# Reading substitutions in a nanobody against a BolA family regulator

Target, a BolA family transcriptional regulator from unclassified Rickettsiales (possibly one domain of it): MKIKIYHKLKSFFDPSILEVENESELHKGHSQSPNSGNSHFFVKIKSQKLSNVSKVNGQRMIYDVLSEEMSNEIHALRIKILY

Starting binder, a nanobody of 115 residues: EVQLVESGGGLVQAGESLRLSCAASGSSIANLIVGWYRQPPGKQREGVAAIYVNNITGYAESVKGRFAISKANAKNTVYLQMNSLRPEDTAVYYCKVNKDGRYYWGQGTQVTVSS

Predicted structure:
């Protein structure tokens, strides 16, 4: 899942900075998805495509790229957009 | 409620072009994120292209340089120009909008690329 998220965000946004971390182990025992190691992720991203939109719209753009993963396996996605 | 209708699919030979249309009704798409997705035979549906706010666009790696997404707000329609088509582009193509946290999908249009 981590590699899939990375490649999708890299392709759609052409970022200068992209970090994707799997945070599922930090929520083990507190998660509603205990059988999935792919439930919680953190994305740090800097992209010219995100620089001229509001923070809210930028987060929506990232959620949209990952919409299939968010509906199926990802329970929570933390996003930090660097400007 | 948003309704989406795809059109422009068909049977073409490798190297040819097609232009898909996604006509929206029930709401303006001018400020909405619109995406094109495809489902190849026997595979999961995958994102192909998106047009974001301020006409910012993004593409899957497999279609960069060959496909172009565009939007005509006066017609409430989104297009996918598909050039240099390959047999691996064969799929049902869907458009999607995100409005108020809900996703709306079209019925799909079949694109078949023969060698």
């Amino acid at each position: 899942m981590k590699i899939k998220i990375y490649h999708k965000l890299k392709s759609f946004f052409d970022p200068s900075i992209l970090e994707v971390e799997n945070e599922s182990e930090l929520h083990k025992g507190h998660s509603q998805s205990p059988n999935s190691g792919n439930s919680h992720f953190f994305v740090k991203i800097k992209s010219q495509k995100l620089s001229n939109v509001s923070k809210v719209n930028g987060q929506r753009m990232i959620y949209d790229v990952l919409s299939e993963e968010m509906s199926n396996e990802i329970h929570a996605l933390r996003i930090k957009i660097l400007y | 409620e948003v309704q989406l209708v795809e059109s422009g699919g068909g049977l073409v030979q490798a190297g040819e072009s097609l232009r898909l249309s996604c006509a929206a009704s029930g709401s303006s798409i001018a400020n909405l994120i619109v995406g094109w997705y495809r489902q190849p035979p026997g595979k999961q549906r995958e994102g192909v292209a998106a047009i974001y706010v301020n006409n910012i666009t993004g593409y899957a790696e497999s279609v960069k340089g060959r496909f172009a997404i565009s939007k005509a707000n006066a017609k409430n329609t989104v297009y996918l120009q598909m050039n240099s088509l390959r047999p691996e582009d064969t799929a049902v193509y869907y458009c999607k909008v995100n409005k108020d946290g809900r996703y709306y999908w079209g019925q799909g249009t079949q694109v078949t690329v023969s060698s």

The site is mostly helical. It includes the target's S11, F12, F13 and K49, and a stretch from N57 to E68, along with loop residues D14 and V53. The nanobody meets it with all three CDR loops and part of its framework. Numbering runs sequentially along each chain and follows no antibody scheme.

Every structure here, and every verdict on binding, comes from computation rather than measurement. Each design makes substitutions in the parent, meaning the best binder so far, and is compared with it.

## Design 1: Y59M

Q: Which is predicted to bind more tightly, the Y59M variant or the parent?

A: The parent, by far. Binder Y59, in CDR2, hydrogen-bonds through its backbone to target S11. With methionine, the model cannot place the binder with confidence, so there are no new contacts to explain the drop.

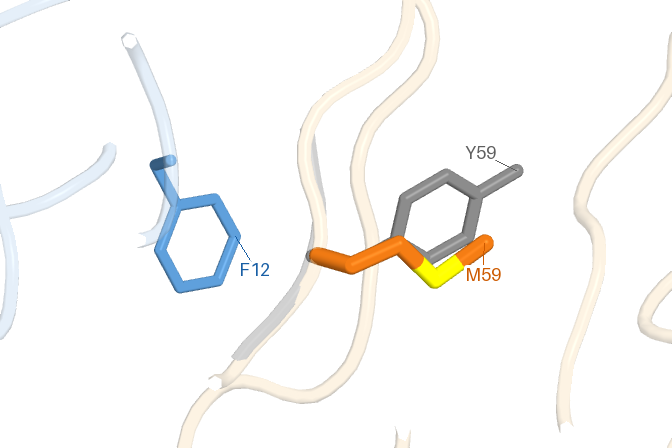
Y59M near target F12, with the old side chain in gray, the new one in orange and target residues in blue. Throughout, dashed lines are the polar contacts of just the one model drawn; the text follows the consensus of the predictions, so the two can differ.

## Design 2: V53T and Y59F

Q: Is predicted binding worse or better with V53T and Y59F?

A: Worse. Binder V53, in CDR2, rests against the target's V53 and N57, whereas the more polar threonine only grazes them. F59 keeps the backbone bond to target S11. Looser packing is a plausible cause, but the two substitutions cannot be separated.

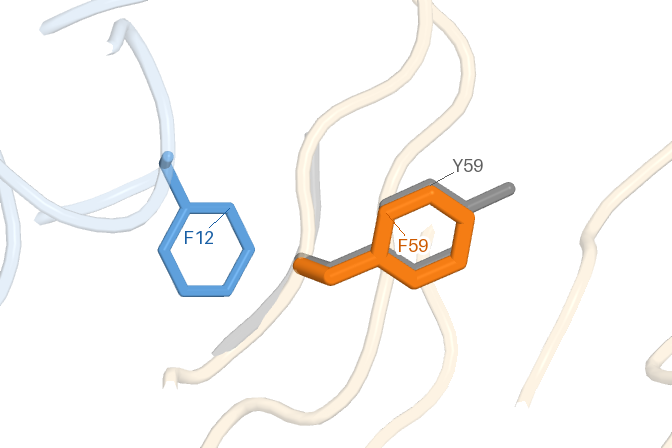
Y59F beside target F12.

## Design 3: V53K

Q: What consequence is V53K expected to have for binding?

A: Binding is predicted to weaken. Lysine gives up the contact with target V53 and only brushes target N57. A long, charged side chain seems a poor replacement for valine's compact nonpolar surface.

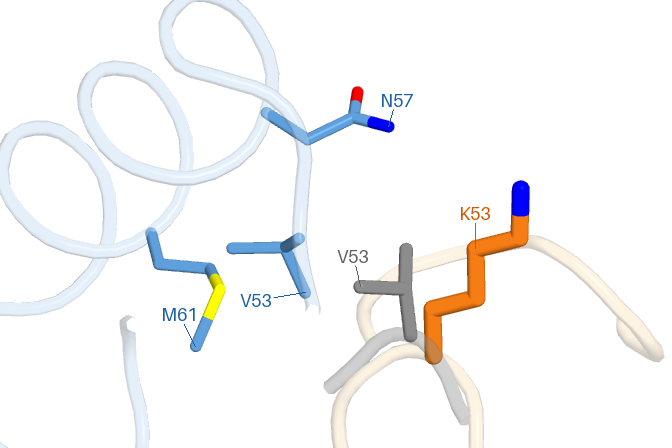
V53K with target V53, N57 and M61.

## Design 4: Y52F

Q: What is the predicted effect of Y52F on binding?

A: Positive. Binder Y52, in CDR2, lies against target F13 and M61. Phenylalanine keeps these contacts and adds target V65. Elsewhere, binder I56 reaches target M61, and binder N98 gains a hydrogen bond to target D64. The ring's partners are nonpolar, so shedding the hydroxyl probably lets it settle among them without burying a polar group. Y52F is carried forward into the new parent.

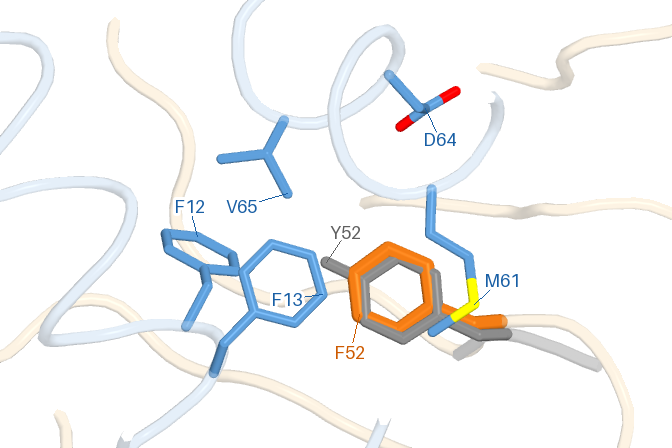
Y52F among target F12, F13, M61, D64 and V65.

## Design 5: Y59I

Q: Set the Y59I variant beside the parent: which does the model favor?

A: The parent, by a wide margin. Isoleucine preserves the backbone bond to target S11, although the binder's framework residue K64 stops leaning on that serine. So small a change does not fully explain the result, but retaining the backbone bond is evidently not enough.

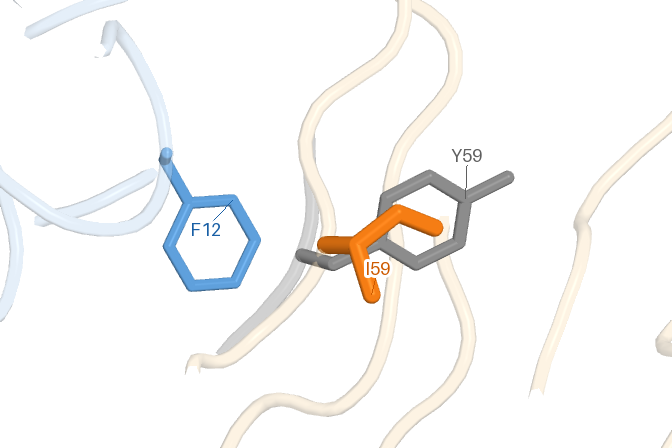
Y59I next to target F12.

## Design 6: N31G and I56L

Q: Do N31G and I56L make computed binding worse or better?

A: Better. Binder position 31, in CDR1, has no steady target contact before or after. In CDR2, I56 touches target K49 and M61, while leucine keeps only K49. Nearby, binder N54 now hydrogen-bonds to the backbone of target K49 and lies against target V53. Framework Y37 also regains the bond to the backbone of target D64 that it had at the start.

CDR2 may be seated better, though neither substitution can take the credit alone. Both join Y52F in the new parent.

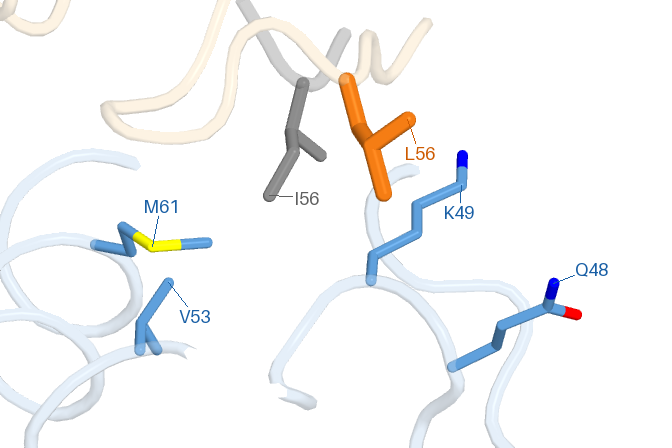
I56L with target Q48, K49, V53 and M61.

## Design 7: Y59K

Q: What does Y59K do to predicted binding?

A: Essentially nothing, and the parent stays. Lysine makes the same backbone bond to target S11 as tyrosine. An aromatic ring is therefore not required here, yet the contacts do not reveal why lysine is tolerated when methionine and isoleucine are not.

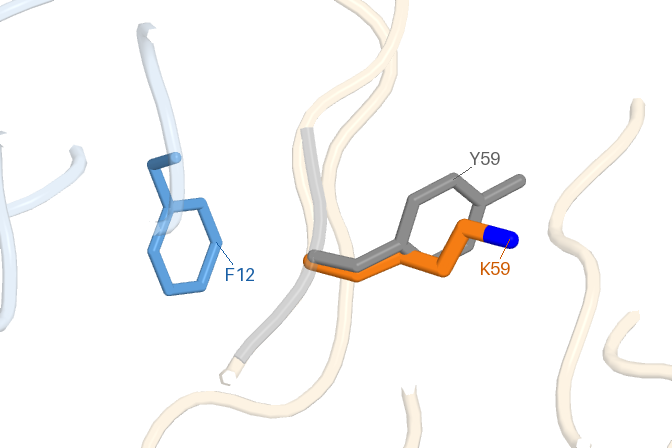
Y59K alongside target F12.

## Design 8: V53Y and Y59F

Q: What is the modelled effect of V53Y with Y59F?

A: Negative. In this parent, binder V53 touches target N57 and M61. Tyrosine does too, and F59 still bonds to target S11. The losses lie elsewhere: binder N54 lets go of target K49 and V53, and binder I33 loses target R60. A bulky ring at 53 may displace its neighbors, but Y59F could also contribute.

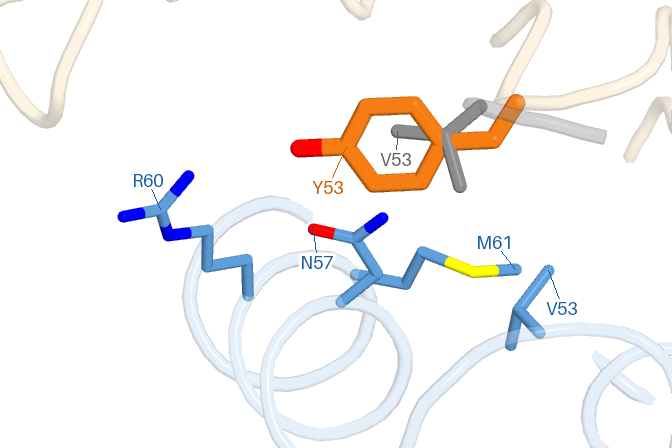
V53Y with target V53, N57, R60 and M61.

## Design 9: I33F

Q: Which is expected to hold the target more tightly, the I33F variant or the parent?

A: The parent. Binder I33, in CDR1, spans target R60, M61 and D64, while phenylalanine contacts only D64. Binder Y37 loses its hydrogen bonds to target D64 and S67, and binder K96 loses its bond to the D64 backbone. New contacts, including a salt bridge from K96 to target E68, do not compensate. The larger ring probably shifts the binder against this helix.

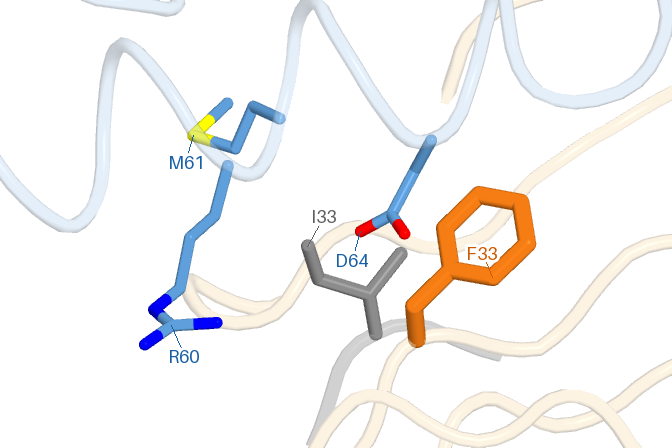
I33F facing target R60, M61 and D64.

## Design 10: Y59R and N98S

Q: Is binding predicted to be worse or better with Y59R and N98S?

A: Worse. R59 keeps the backbone bond to target S11, but binder E61 loses its own. In CDR3, N98 both hydrogen-bonds to target D64 and presses against it, whereas the shorter serine keeps only the bond. Either substitution, or both, could be responsible.

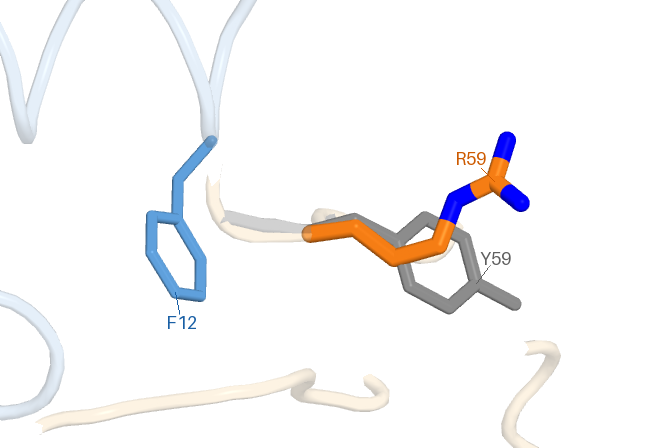
Y59R near target F12.

## Design 11: N55D

Q: What consequence does N55D have for computed binding?

A: None to speak of, so the parent is kept. Binder position 55 is in CDR2 but makes no lasting target contact as either residue, which probably explains why the added charge matters little. Binder V53 loses touch with target M61 at no evident cost.

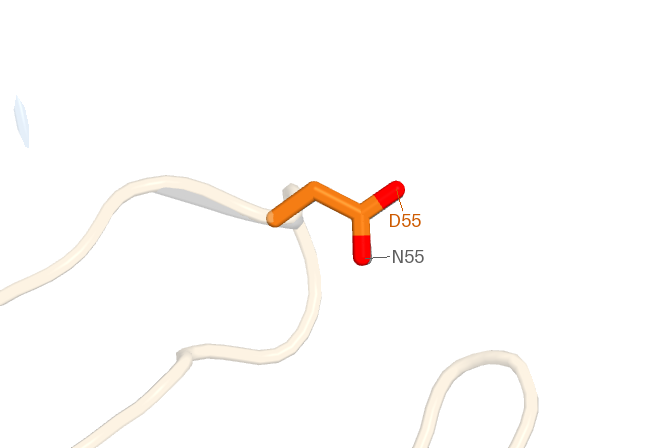
N55D, with no target residue close enough to be drawn.

## Design 12: N54L and G58F

Q: Briefly, what is the predicted effect of N54L with G58F?

A: Strongly negative. In the parent's CDR2, N54 bonds to the backbone of target K49 and touches target V53, while G58 skims target F12 and K49. The variant yields no reliable model of the complex. It removes a polar group and adds bulk at once, so this design cannot show which matters.

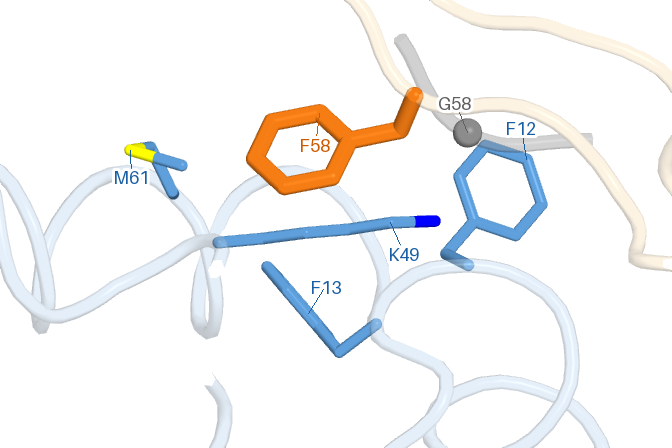
G58F with target F12, F13, K49 and M61.

## Design 13: N54L

Q: Between N54L alone and the parent, which is predicted to bind more tightly?

A: The parent, by a long way. Leucine sits against target N52 and V53, but it has no amide to hydrogen-bond with the backbone of target K49. Binder V53 also loses target M61. Nonpolar contact apparently cannot replace a bond that may anchor this loop.

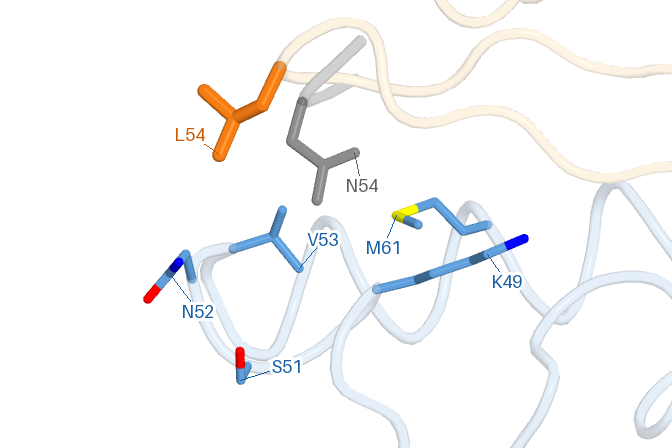
N54L among target K49, S51, N52, V53 and M61.

## Design 14: L56R

Q: Is modelled binding worse or better with L56R?

A: Much worse. The parent's L56 lies against target K49, and with arginine no dependable binding position emerges. Lysine offers a nonpolar stem that suits leucine, but its positive tip could repel arginine. Without a trustworthy structure, that remains an inference.

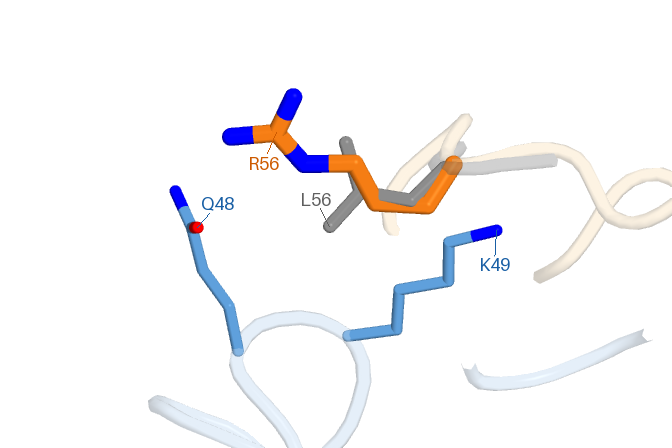
L56R, with the variant laid onto the earlier design's pose, beside target Q48 and K49.

## Design 15: G58F

Q: What is G58F alone expected to do to binding?

A: It is predicted to weaken binding greatly. Binder G58 makes only glancing contact with target F12 and K49, and phenylalanine leaves the binder's placement uncertain. There may be no room for a ring, or the backbone may need glycine's flexibility. Each substitution from design 12 is thus heavily penalized on its own.

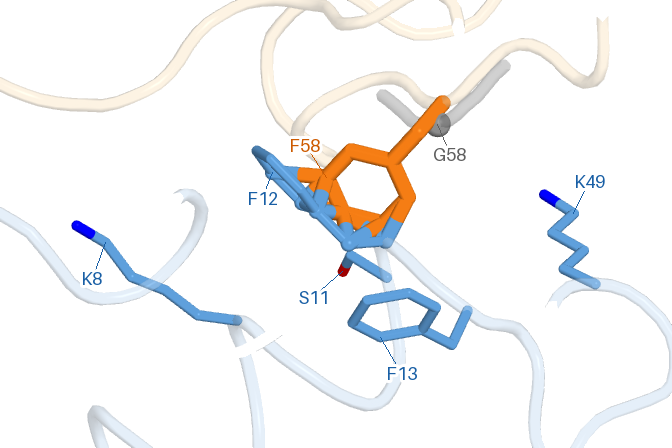
G58F with target K8, S11, F12, F13 and K49.

## Design 16: A50F

Q: What is the computed effect of A50F on binding?

A: Negative. Binder A50, in CDR2, touches target F12, and phenylalanine extends to target D64 and V65 as well. Binder Y103 gains a hydrogen bond to D64, but binder K96 loses its salt bridge to that residue and its bond to the D64 backbone. The ring seems to gain surface by crowding a more valuable polar interaction.

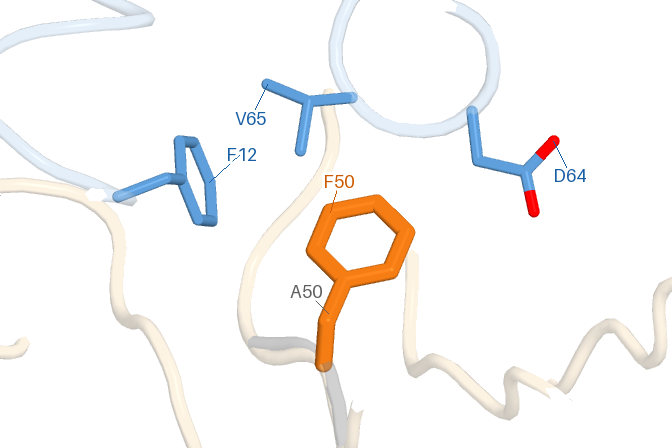
A50F with target F12, D64 and V65.

## Design 17: K96D

Q: Which does the prediction favor as the tighter binder, the K96D variant or the parent?

A: The parent, overwhelmingly. Binder K96, in CDR3, forms a salt bridge with target D64 and hydrogen-bonds to its backbone and to target S67. With aspartate, the model finds no convincing arrangement. A short acidic side chain cannot make that bridge and would probably be repelled by D64.

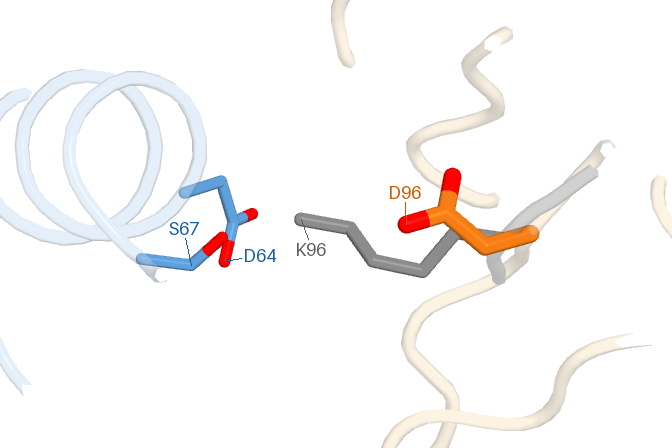
K96D opposite target D64 and S67.

## Design 18: I33P

Q: Does I33P leave predicted binding worse or better?

A: Worse. Where isoleucine covers target R60, M61 and D64, proline just grazes D64. Binder K96 loses its salt bridge and backbone bond to D64, and binder N98 no longer presses against it. A new bond from binder Y103 to D64 does not make up the difference. As with phenylalanine, a different shape at 33 appears to unsettle the surrounding polar contacts.

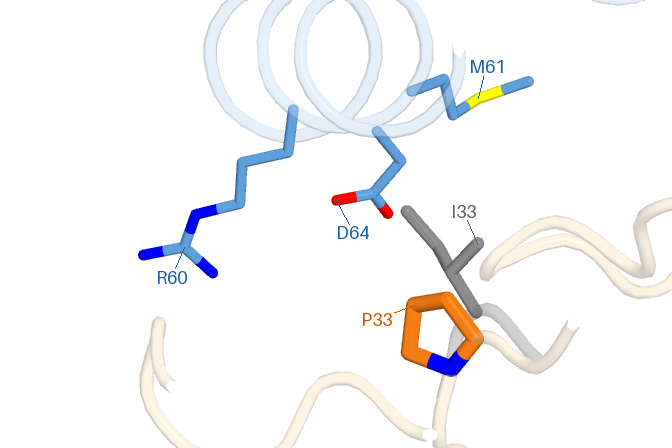
I33P with target R60, M61 and D64.

## The best design

Design 6 is the best overall, carrying N31G, Y52F and I56L. It is predicted to bind far better than the starting nanobody, and its modelled interface is confident.

Final sequence: EVQLVESGGGLVQAGESLRLSCAASGSSIAGLIVGWYRQPPGKQREGVAAIFVNNLTGYAESVKGRFAISKANAKNTVYLQMNSLRPEDTAVYYCKVNKDGRYYWGQGTQVTVSS

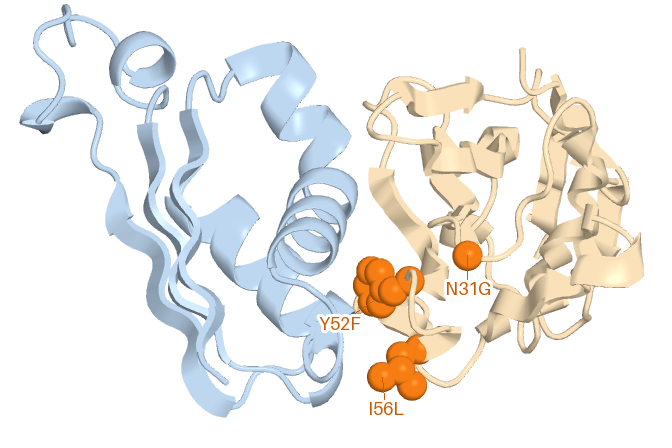
The final complex, with the target in pale blue, the binder in pale orange and side chains that differ from the start as orange spheres.

## What this target wants

The predictions favor closely fitted nonpolar side chains on the target's hydrophobic patch. Binder F52 meets target F13, M61 and V65, and it is the only substitution shown to help on its own. Around it, the preferred binder residues are isoleucine at 33, alanine at 50, valine at 53 and glycine at 58. Every design placing an aromatic ring at one of these four positions fares worse, as do those with proline at 33 or with lysine or threonine at 53, though some include a second substitution.

Polar anchors appear to matter too. The predictions favor a positive K96 facing target D64, supported in the model by binder Y37, N98 and Y103, with binder R45 paired to target E68. Beside target K49, they favor the hydrogen-bonding N54 and the nonpolar L56. At target S11, binder Y59, E61 and K64 supply hydrogen bonds. Position 59 accepts tyrosine or lysine but not methionine or isoleucine, while position 55 tolerates aspartate.

The changes to avoid, by these predictions, are an acid at 96, arginine at 56, loss of the amide at 54, and extra bulk that gains contact at the expense of established polar bonds.